# Mutating a nanobody against a bacterial VRR-NUC domain-containing protein

The target was a bacterial VRR-NUC domain-containing protein: MRERDIQALIKQYLQLKGWFVVKIHQSLGSYRGIADLYALKDGEHVWIEVKTPKGRTSKYQERFKEEIESHGGRYIVARGIEDLQKAGL

The starting nanobody, numbered sequentially along its chain, was: QVQLVESGGGLVQPGGRLRLSCAASGFTSNFILMQWYRQSPGTERELVAAIITAYPLTDYGDSVKGRFTISRDNAKTTVYLEMNSLKPEDTATYYCSALVSDDRYWGRGTQVTVSS

Backbone model:
Amino acid sequence: MRERDIQALIKQYLQLKGWFVVKIHQSLGSYRGIADLYALKDGEHVWIEVKTPKGRTSKYQERFKEEIESHGGRYIVARGIEDLQKAGL
Amino acid sequence: QVQLVESGGGLVQPGGRLRLSCAASGFTSNFILMQWYRQSPGTERELVAAIITAYPLTDYGDSVKGRFTISRDNAKTTVYLEMNSLKPEDTATYYCSALVSDDRYWGRGTQVTVSS
């Protein structure tokens, strides 16, 4: 399953669970390492980086994660729906 | 052009059964969140059931859990709502909805009336 398919599935799962989900399209003006998805539900914010089973996070993605978490945000690396379920989503 | 057509509504006695169908056409994606909503006069639409077409996952509103079952055909073009143990409070117009990425589509609705 390609990463874009996993991302679509994750988005549908979050939408099914009542989240407002925004796909982040990276461009020249984007924060380097920004996550693939942003989700909002009842004031709760979650950034989601989507990876294939073998995919690795870059140093830029790790830095973005650290910035989110140091500001009290929630960041999840997801390789499938099961990762979201384990995180309580 | 995307179309959603509901059918199978009607009048049934309390404790009865109905099967709703939603025929979907014009979609180019295999990644569709299909949902059933219902609405009574003077109320907001409420989510009844949901199914993801690309992954075997379903979900239900609390008021119908255990009584209603959402499913789909093998060709993934029709979604069903099996309604069992129907109650007067299930009386509503039932709408099929499809969410593809950020685009939401609605059917015209089918009326379900549960009355003795």
């Amino acid at each position: 399953m390609r990463e874009r398919d996993i991302q679509a599935l994750i988005k549908q799962y979050l939408q099914l669970k009542g989240w407002f989900v925004v796909k982040i399209h990276q461009s020249l003006g984007s924060y380097r390492g920004i996550a693939d998805l942003y989700a909002l539900k009842d004031g709760e914010h979650v950034w989601i980086e989507v990876k294939t089973p073998k995919g690795r996070t870059s140093k830029y993605q790790e830095r973005f994660k650290e910035e989110i978490e140091s500001h009290g945000g929630r960041y999840i690396v997801a390789r499938g729906i099961e990762d979201l379920q384990k995180a309580g989503l | 052009q995307v179309q959603l057509v509901e059918s199978g509504g009607g009048l049934v006695q309390p404790g009865g059964r109905l099967r709703l169908s939603c025929a979907a056409s014009g979609f180019t994606s295999n990644f569709i969140l299909m949902q059933w909503y219902r609405q009574s006069p003077g109320t907001e639409r409420e989510l009844v059931a949901a199914i993801i077409t690309a992954y075997p996952l379903t979900d239900y509103g609390d008021s119908v859990k255990g009584r209603f079952t959402i499913s789909r055909d093998n060709a993934k073009t029709t979604v069903y709502l099996e309604m069992n143990s129907l109650k007067p409070e299930d009386t509503a117009t039932y709408y099929c909805s499809a969410l593809v990425s950020d685009d939401r589509y609605w059917g015209r609705g089918t009326q379900v009336t549960v009355s003795s």

Nothing here was measured at the bench; all structures and effects on binding are a model's predictions.

## Trial 1: A50M/L57I

Both mutations fell in the binder's CDR2, where A50 rested on target L16 and L57 on target Y13. There was reason to expect that A50M/L57I made binding much weaker, so the starting design remained the baseline. The variant could not be placed reliably on the target. Methionine may have been too long for the space beside target L16, but neither mutation was tested alone.

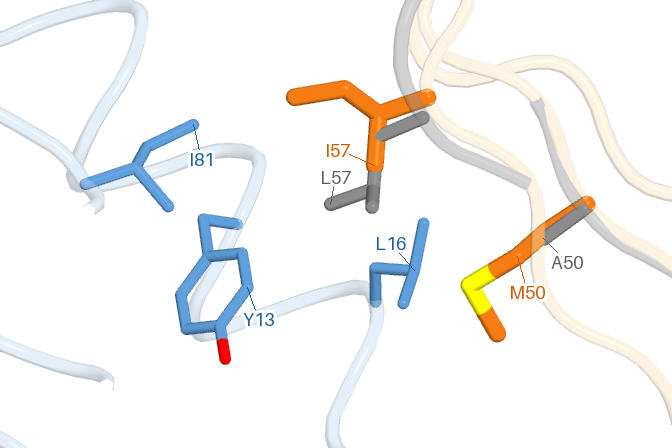
A50M/L57I laid onto the baseline's pose, with old side chains in gray, new ones in orange, and target Y13, L16 and I81 in blue. Here and below, any dashes link polar atoms that lie close in one sampled model; the text follows the consensus of the predictions, so the two can differ.

## Trial 2: Y55L/L57F

Binder Y55 lay against target L9 and I81 and hydrogen-bonded to E82, while binder L57 met target Y13. The CDR2 pair Y55L/L57F was predicted to weaken binding and was dropped. No dependable arrangement of the complex emerged, so contacts could not show which substitution did the harm.

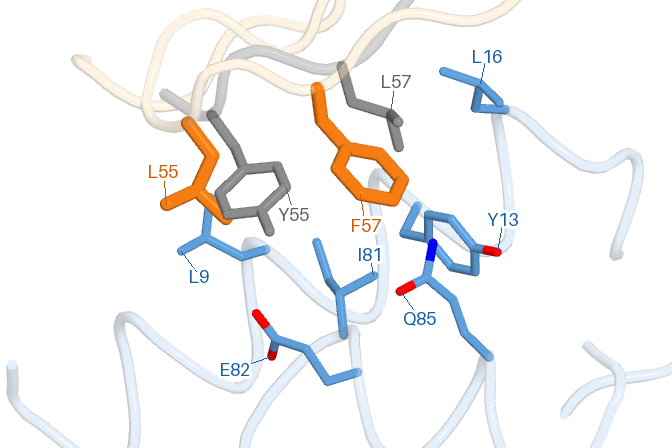
Y55L/L57F with target L9, Y13, L16, I81, E82 and Q85.

## Trial 3: I32Q/S101Q

I32 in CDR1 only grazed target Q12, whereas S101 in CDR3 hydrogen-bonded to target K11 and, through the backbone, to Q15. In the I32Q/S101Q variant, predicted recognition of the target was poorer, and the baseline stood. Its binding geometry was too uncertain to tell what either glutamine did.

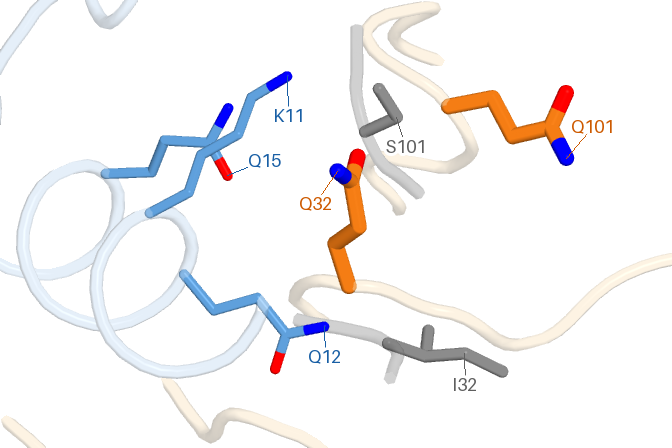
I32Q/S101Q with target K11, Q12 and Q15.

## Trial 4: F31S

F31 in CDR1 laid its ring on target D5 and A8 and made a backbone hydrogen bond to target Q12. Following F31S, the nanobody was predicted to bind more strongly, and this became the baseline.

Serine kept the backbone bond and added a side-chain hydrogen bond to the same glutamine, although binder S101 lost its bond to target K11. A small hydroxyl paired with an amide probably suited this spot better than an aromatic ring beside an aspartate.

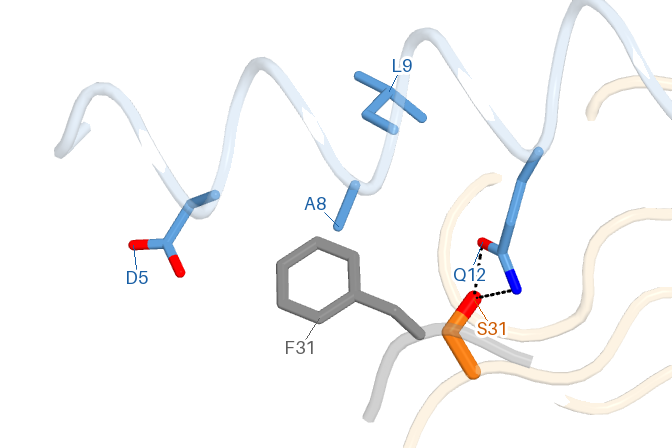
F31S with target D5, A8, L9 and Q12.

## Trial 5: S31M

The binder's new S31, which held target Q12 by both backbone and side chain, was changed to methionine. With S31M applied, the association was expected to weaken, so serine stayed.

M31 retained the backbone bond and spread over target A8, L9 and Q12, but the side-chain hydrogen bond was gone. The extra packing apparently did not repay the loss of that polar interaction.

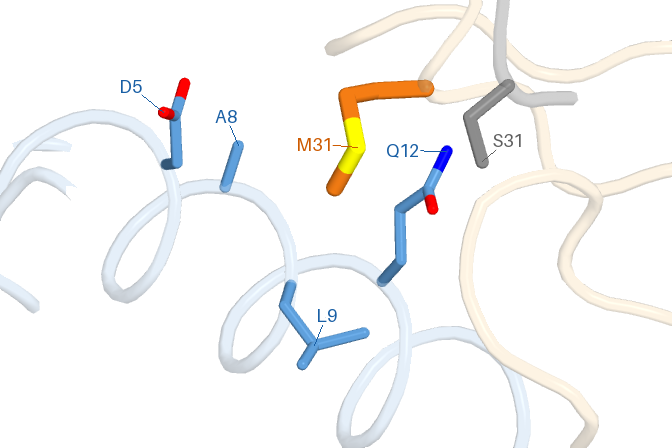
S31M with target D5, A8, L9 and Q12.

## Trial 6: S31T/L33R

This trial changed two CDR1 residues: S31, bonded to target Q12, and L33, seated on target Q15 and L16. Upon S31T/L33R, the complex was predicted to form far less readily, and the pair was discarded.

The model gave no trustworthy placement. A long, charged arginine facing a target leucine was the likelier problem, though threonine's added methyl group could also have contributed.

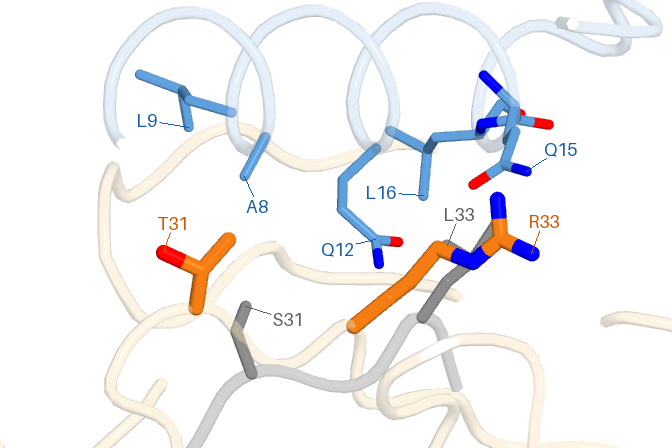
S31T/L33R with target A8, L9, Q12, Q15 and L16.

## Trial 7: L57I/S101D

In the baseline, binder L57 now only brushed target Y13, L16 and I81, and binder S101 had just its backbone bond to target Q15. There was reason to expect that L57I/S101D made binding stronger, and both mutations were carried forward.

I57 settled against target Y13, as did binder I52, while D101 preserved the backbone bond. Closer packing around the tyrosine may have helped, as may a negative charge near target K11, but the two could not be separated. Since L57I was acceptable here, A50M became the likelier cause of the loss in trial 1.

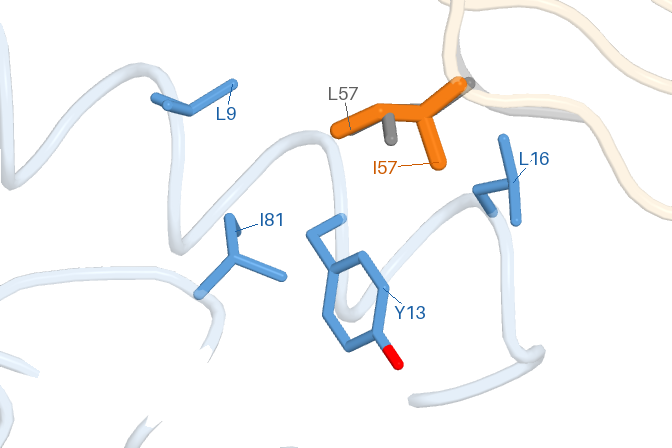
L57I with target L9, Y13, L16 and I81.

## Trial 8: L33F/D59T

Binder L33 sat on target Q15 and L16, while D59 in CDR2 leaned on target L16 and K17 and formed a salt bridge with that lysine. The two-loop change L33F/D59T was computed to weaken binding greatly and was not kept.

F33 reached target Q12 as well as Q15 and L16, but T59 touched only L16, and binder A50 lost its contact with that leucine. The missing salt bridge and crowding by the larger ring were both plausible causes.

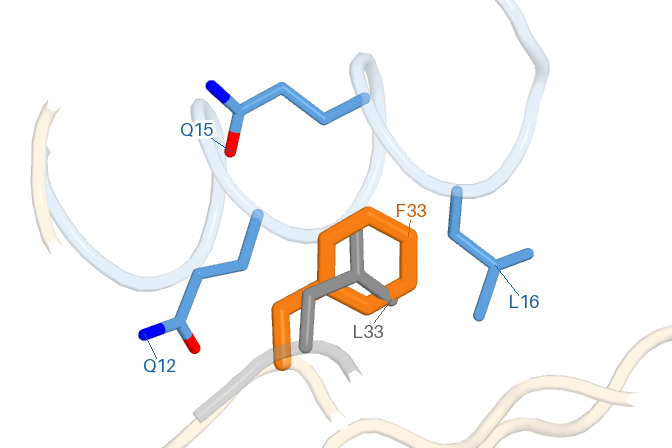
L33F with target Q12, Q15 and L16.

## Trial 9: S31M/I52L

Binder S31 was hydrogen-bonded to target Q12, and I52 in CDR2 nestled among target Q12, Y13 and L16. In the S31M/I52L variant, modelled recognition was poorer, leaving the baseline unchanged.

M31 again traded the side-chain hydrogen bond for packing on target A8, L9 and Q12, and L52 no longer reached target Y13. Because S31M had already been unfavorable alone, this trial could not establish the leucine's share.

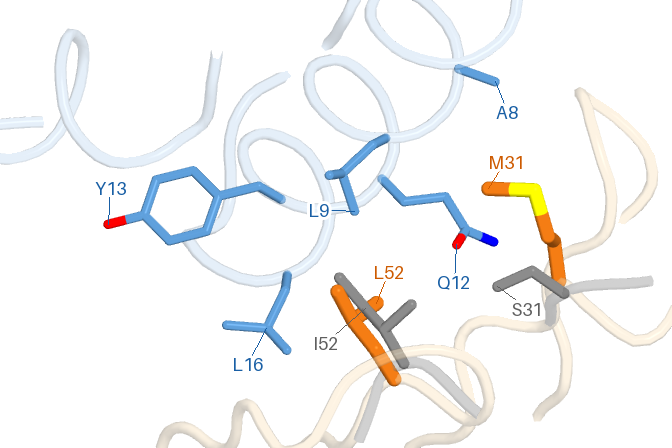
S31M/I52L with target A8, L9, Q12, Y13 and L16.

## Trial 10: D59Y/D101S

Two binder aspartates were replaced: D59, salt-bridged to target K17, and D101, backbone-bonded to target Q15. Following D59Y/D101S, the nanobody was predicted to bind much more weakly, so both aspartates stayed.

S101 kept the backbone bond, whereas Y59 lay on target L16 without engaging K17. As in trial 8, a large setback accompanied the loss of this salt bridge, suggesting that it mattered, although the reversion at 101 may have added to the cost.

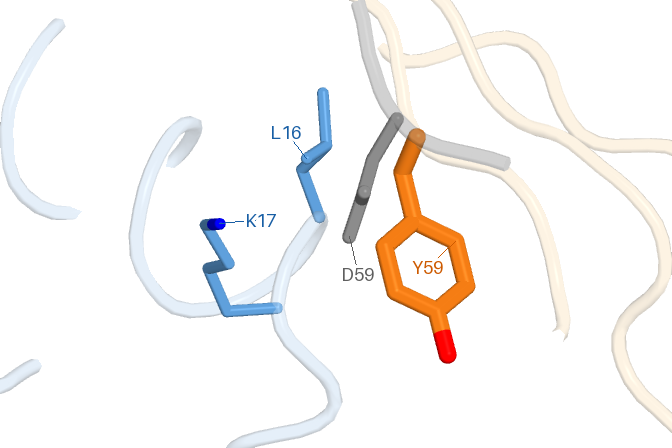
D59Y with target L16 and K17.

## Trial 11: I52L

Binder I52, in contact with target Q12, Y13 and L16, was now changed to leucine on its own. With I52L applied, the hold on the target was expected to weaken, and isoleucine was retained.

L52 kept target Q12 and L16 but lost Y13, while binder I57 picked up target L16. The two isomers are similarly hydrophobic, so shape was the likely explanation, with isoleucine's branching better placed to meet the tyrosine.

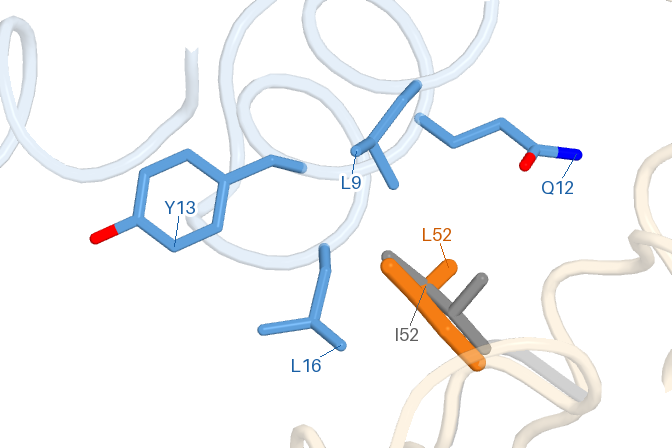
I52L with target L9, Q12, Y13 and L16.

## Trial 12: I51M

The neighboring CDR2 residue, I51, made only glancing contact with target L16. Upon I51M, the complex was predicted to form about as readily as before, and the baseline was not replaced.

M51 was equally peripheral, which probably explained the tolerance. A salt bridge appeared between binder D101 and target K11, without any evident overall benefit.

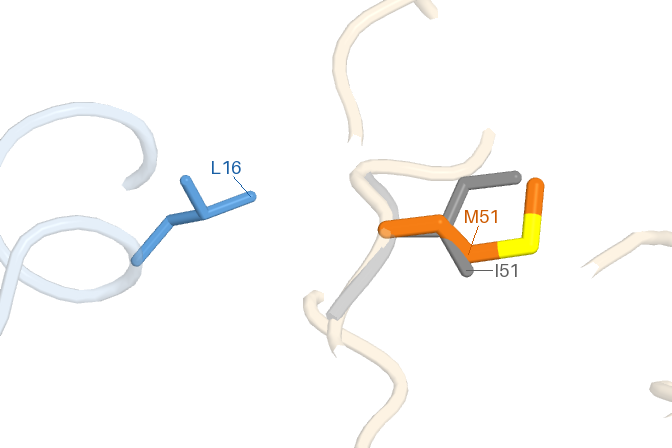
I51M with target L16.

## Trial 13: L33W

Binder L33, resting against target Q15 and L16, was enlarged to tryptophan. There was reason to expect that L33W made binding far weaker, so leucine remained.

No reliable binding mode was found. The indole was probably too large for this space, a reading consistent with the poor predictions for the pairs containing arginine or phenylalanine here.

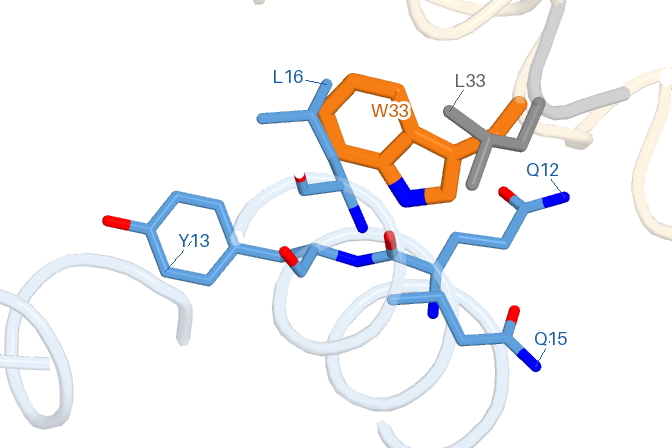
L33W laid onto the baseline's pose, with target Q12, Y13, Q15 and L16.

## Trial 14: I52S

Here a small polar residue replaced binder I52, which spanned target Q12, Y13 and L16. The CDR2 mutation I52S was predicted to weaken binding and was set aside.

S52 hydrogen-bonded to target Q12 but gave up the isoleucine's packing, and binder S31 lost its backbone bond to that glutamine. Unlike position 31, this site seemed to need nonpolar bulk more than a hydroxyl.

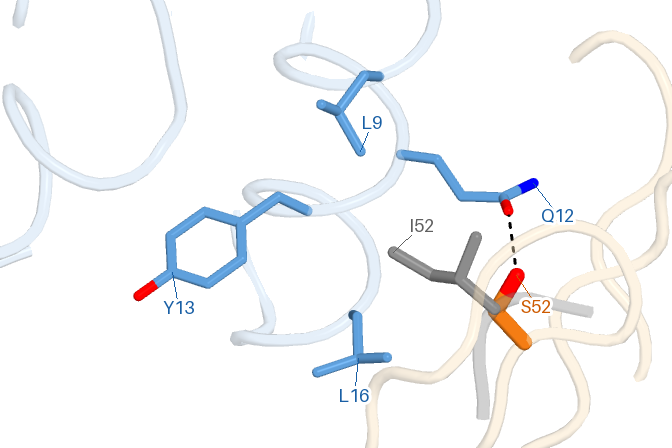
I52S with target L9, Q12, Y13 and L16.

## Trial 15: I32L/Y55T

Binder I32 hardly met target Q12, and binder Y55 by now lay against target M1 and L9. In the I32L/Y55T variant, predicted recognition was better, and it became the baseline.

L32 remained marginal to the interface, and T55 only skimmed target L9 and I81. These contacts did not explain the gain, and neither mutation could be credited alone, but the tyrosine ring was evidently dispensable.

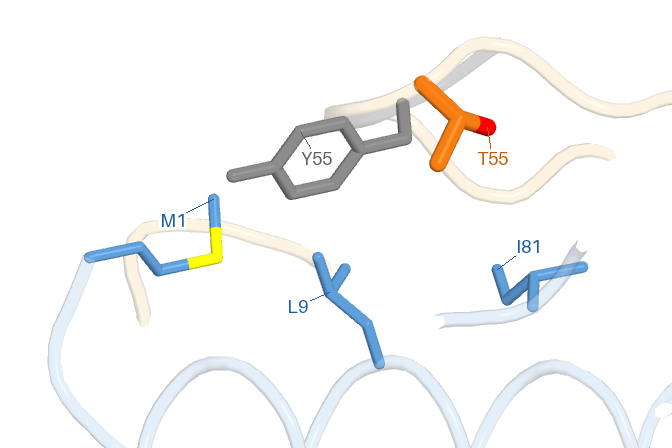
Y55T with target M1, L9 and I81.

## Trial 16: I57P/D101E

In the new baseline, binder I57 touched target Y13 and I81, and binder D101 still made its backbone bond to target Q15. Following I57P/D101E, the nanobody was computed to bind far more weakly, and neither mutation was kept.

P57 retained only target Y13, and E101 exchanged the backbone bond for a salt bridge to target K11. The bridge from binder D59 to target K17 also disappeared. Proline may have distorted CDR2 enough to break it, though the glutamate could have shared the blame.

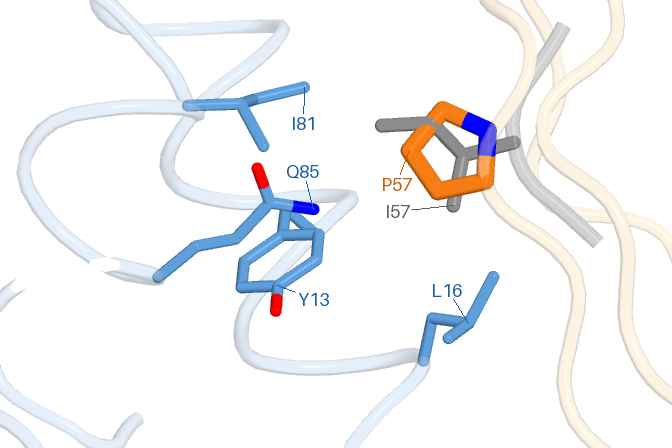
I57P with target Y13, L16, I81 and Q85.

## Trial 17: S31V/D101I

Branched hydrophobic residues replaced binder S31 and D101, the hydrogen-bonding partners of target Q12 and Q15 respectively. With S31V/D101I applied, the interaction was expected to weaken sharply, and the baseline held.

The variant's position on the target was uncertain. Valine lacks serine's hydroxyl and isoleucine offers no charge to complement target K11, so both may have been poor matches for polar surroundings.

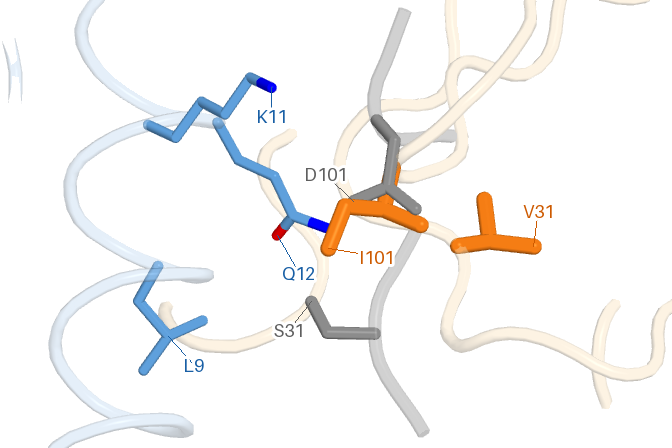
S31V/D101I laid onto the baseline's pose, with target L9, K11 and Q12.

## Trial 18: S31M/L32F

In CDR1, S31 was hydrogen-bonded to target Q12, which the adjacent L32 touched only lightly. Upon S31M/L32F, the complex was predicted to form less readily, and the pair was rejected.

M31 kept the backbone bond and leaned on target L9, while F32 stayed at the fringe. As with the earlier methionine variants at 31, losing the serine's side-chain hydrogen bond was a likely contributor.

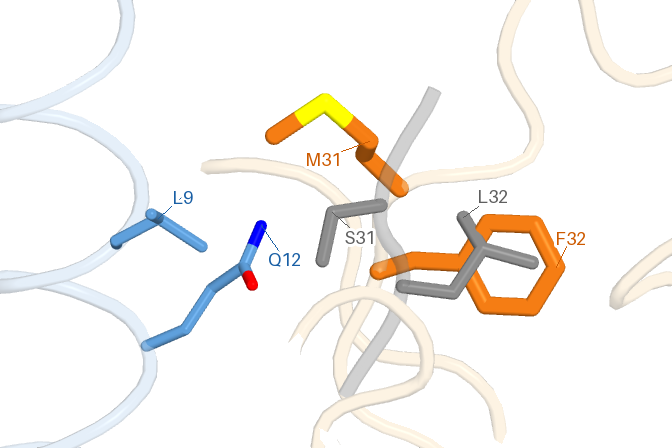
S31M/L32F with target L9 and Q12.

## The best design and what the target wants

The best design came from trial 15 and carried F31S/I32L/Y55T/L57I/S101D. It was predicted to bind far better than the starting nanobody, and its interface was modelled with confidence.

Its sequence was: QVQLVESGGGLVQPGGRLRLSCAASGFTSNSLLMQWYRQSPGTERELVAAIITATPITDYGDSVKGRFTISRDNAKTTVYLEMNSLKPEDTATYYCSALVDDDRYWGRGTQVTVSS

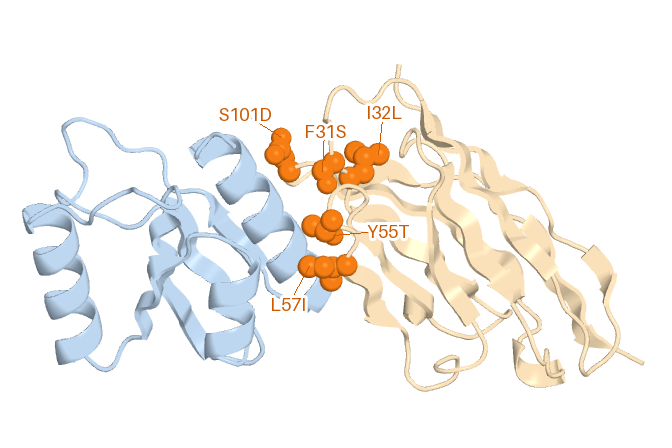
The whole final complex, with the target in pale blue, the binder in pale orange and the side chains that differ from the start as orange spheres.

The predictions favored a compact aliphatic patch against the target helix bearing Q12, Y13, Q15 and L16. Binder L33, A50 and I52 surrounded target L16, binder I52 and I57 shared target Y13, and I57 also reached target I81. Single mutations supported leucine at 33 and isoleucine at 52, while the case for alanine at 50 and isoleucine at 57 rested on paired changes.

Around this patch, they favored specific polar partners: serine at 31 for target Q12, aspartate at 59 for target K17, and aspartate at 101 with its backbone bond to target Q15. Binder L99 on target Q15 and the salt bridge from binder D102 to target K11 completed the interface, though neither residue was varied. Binder positions 32, 51 and 55 ended up peripheral and accepted some change.

The predictions argued against bulky or hydrophobic residues at 31, larger ones at 33 and probably 50, and leucine or serine at 52. Proline at 57 was also suspect, and every variant seen to lose the salt bridge to target K17 fared much worse, though each carried two mutations. Added contacts alone did not ensure a gain; the model preferred side chains that fitted closely while leaving the surrounding hydrogen bonds and charge pairs intact.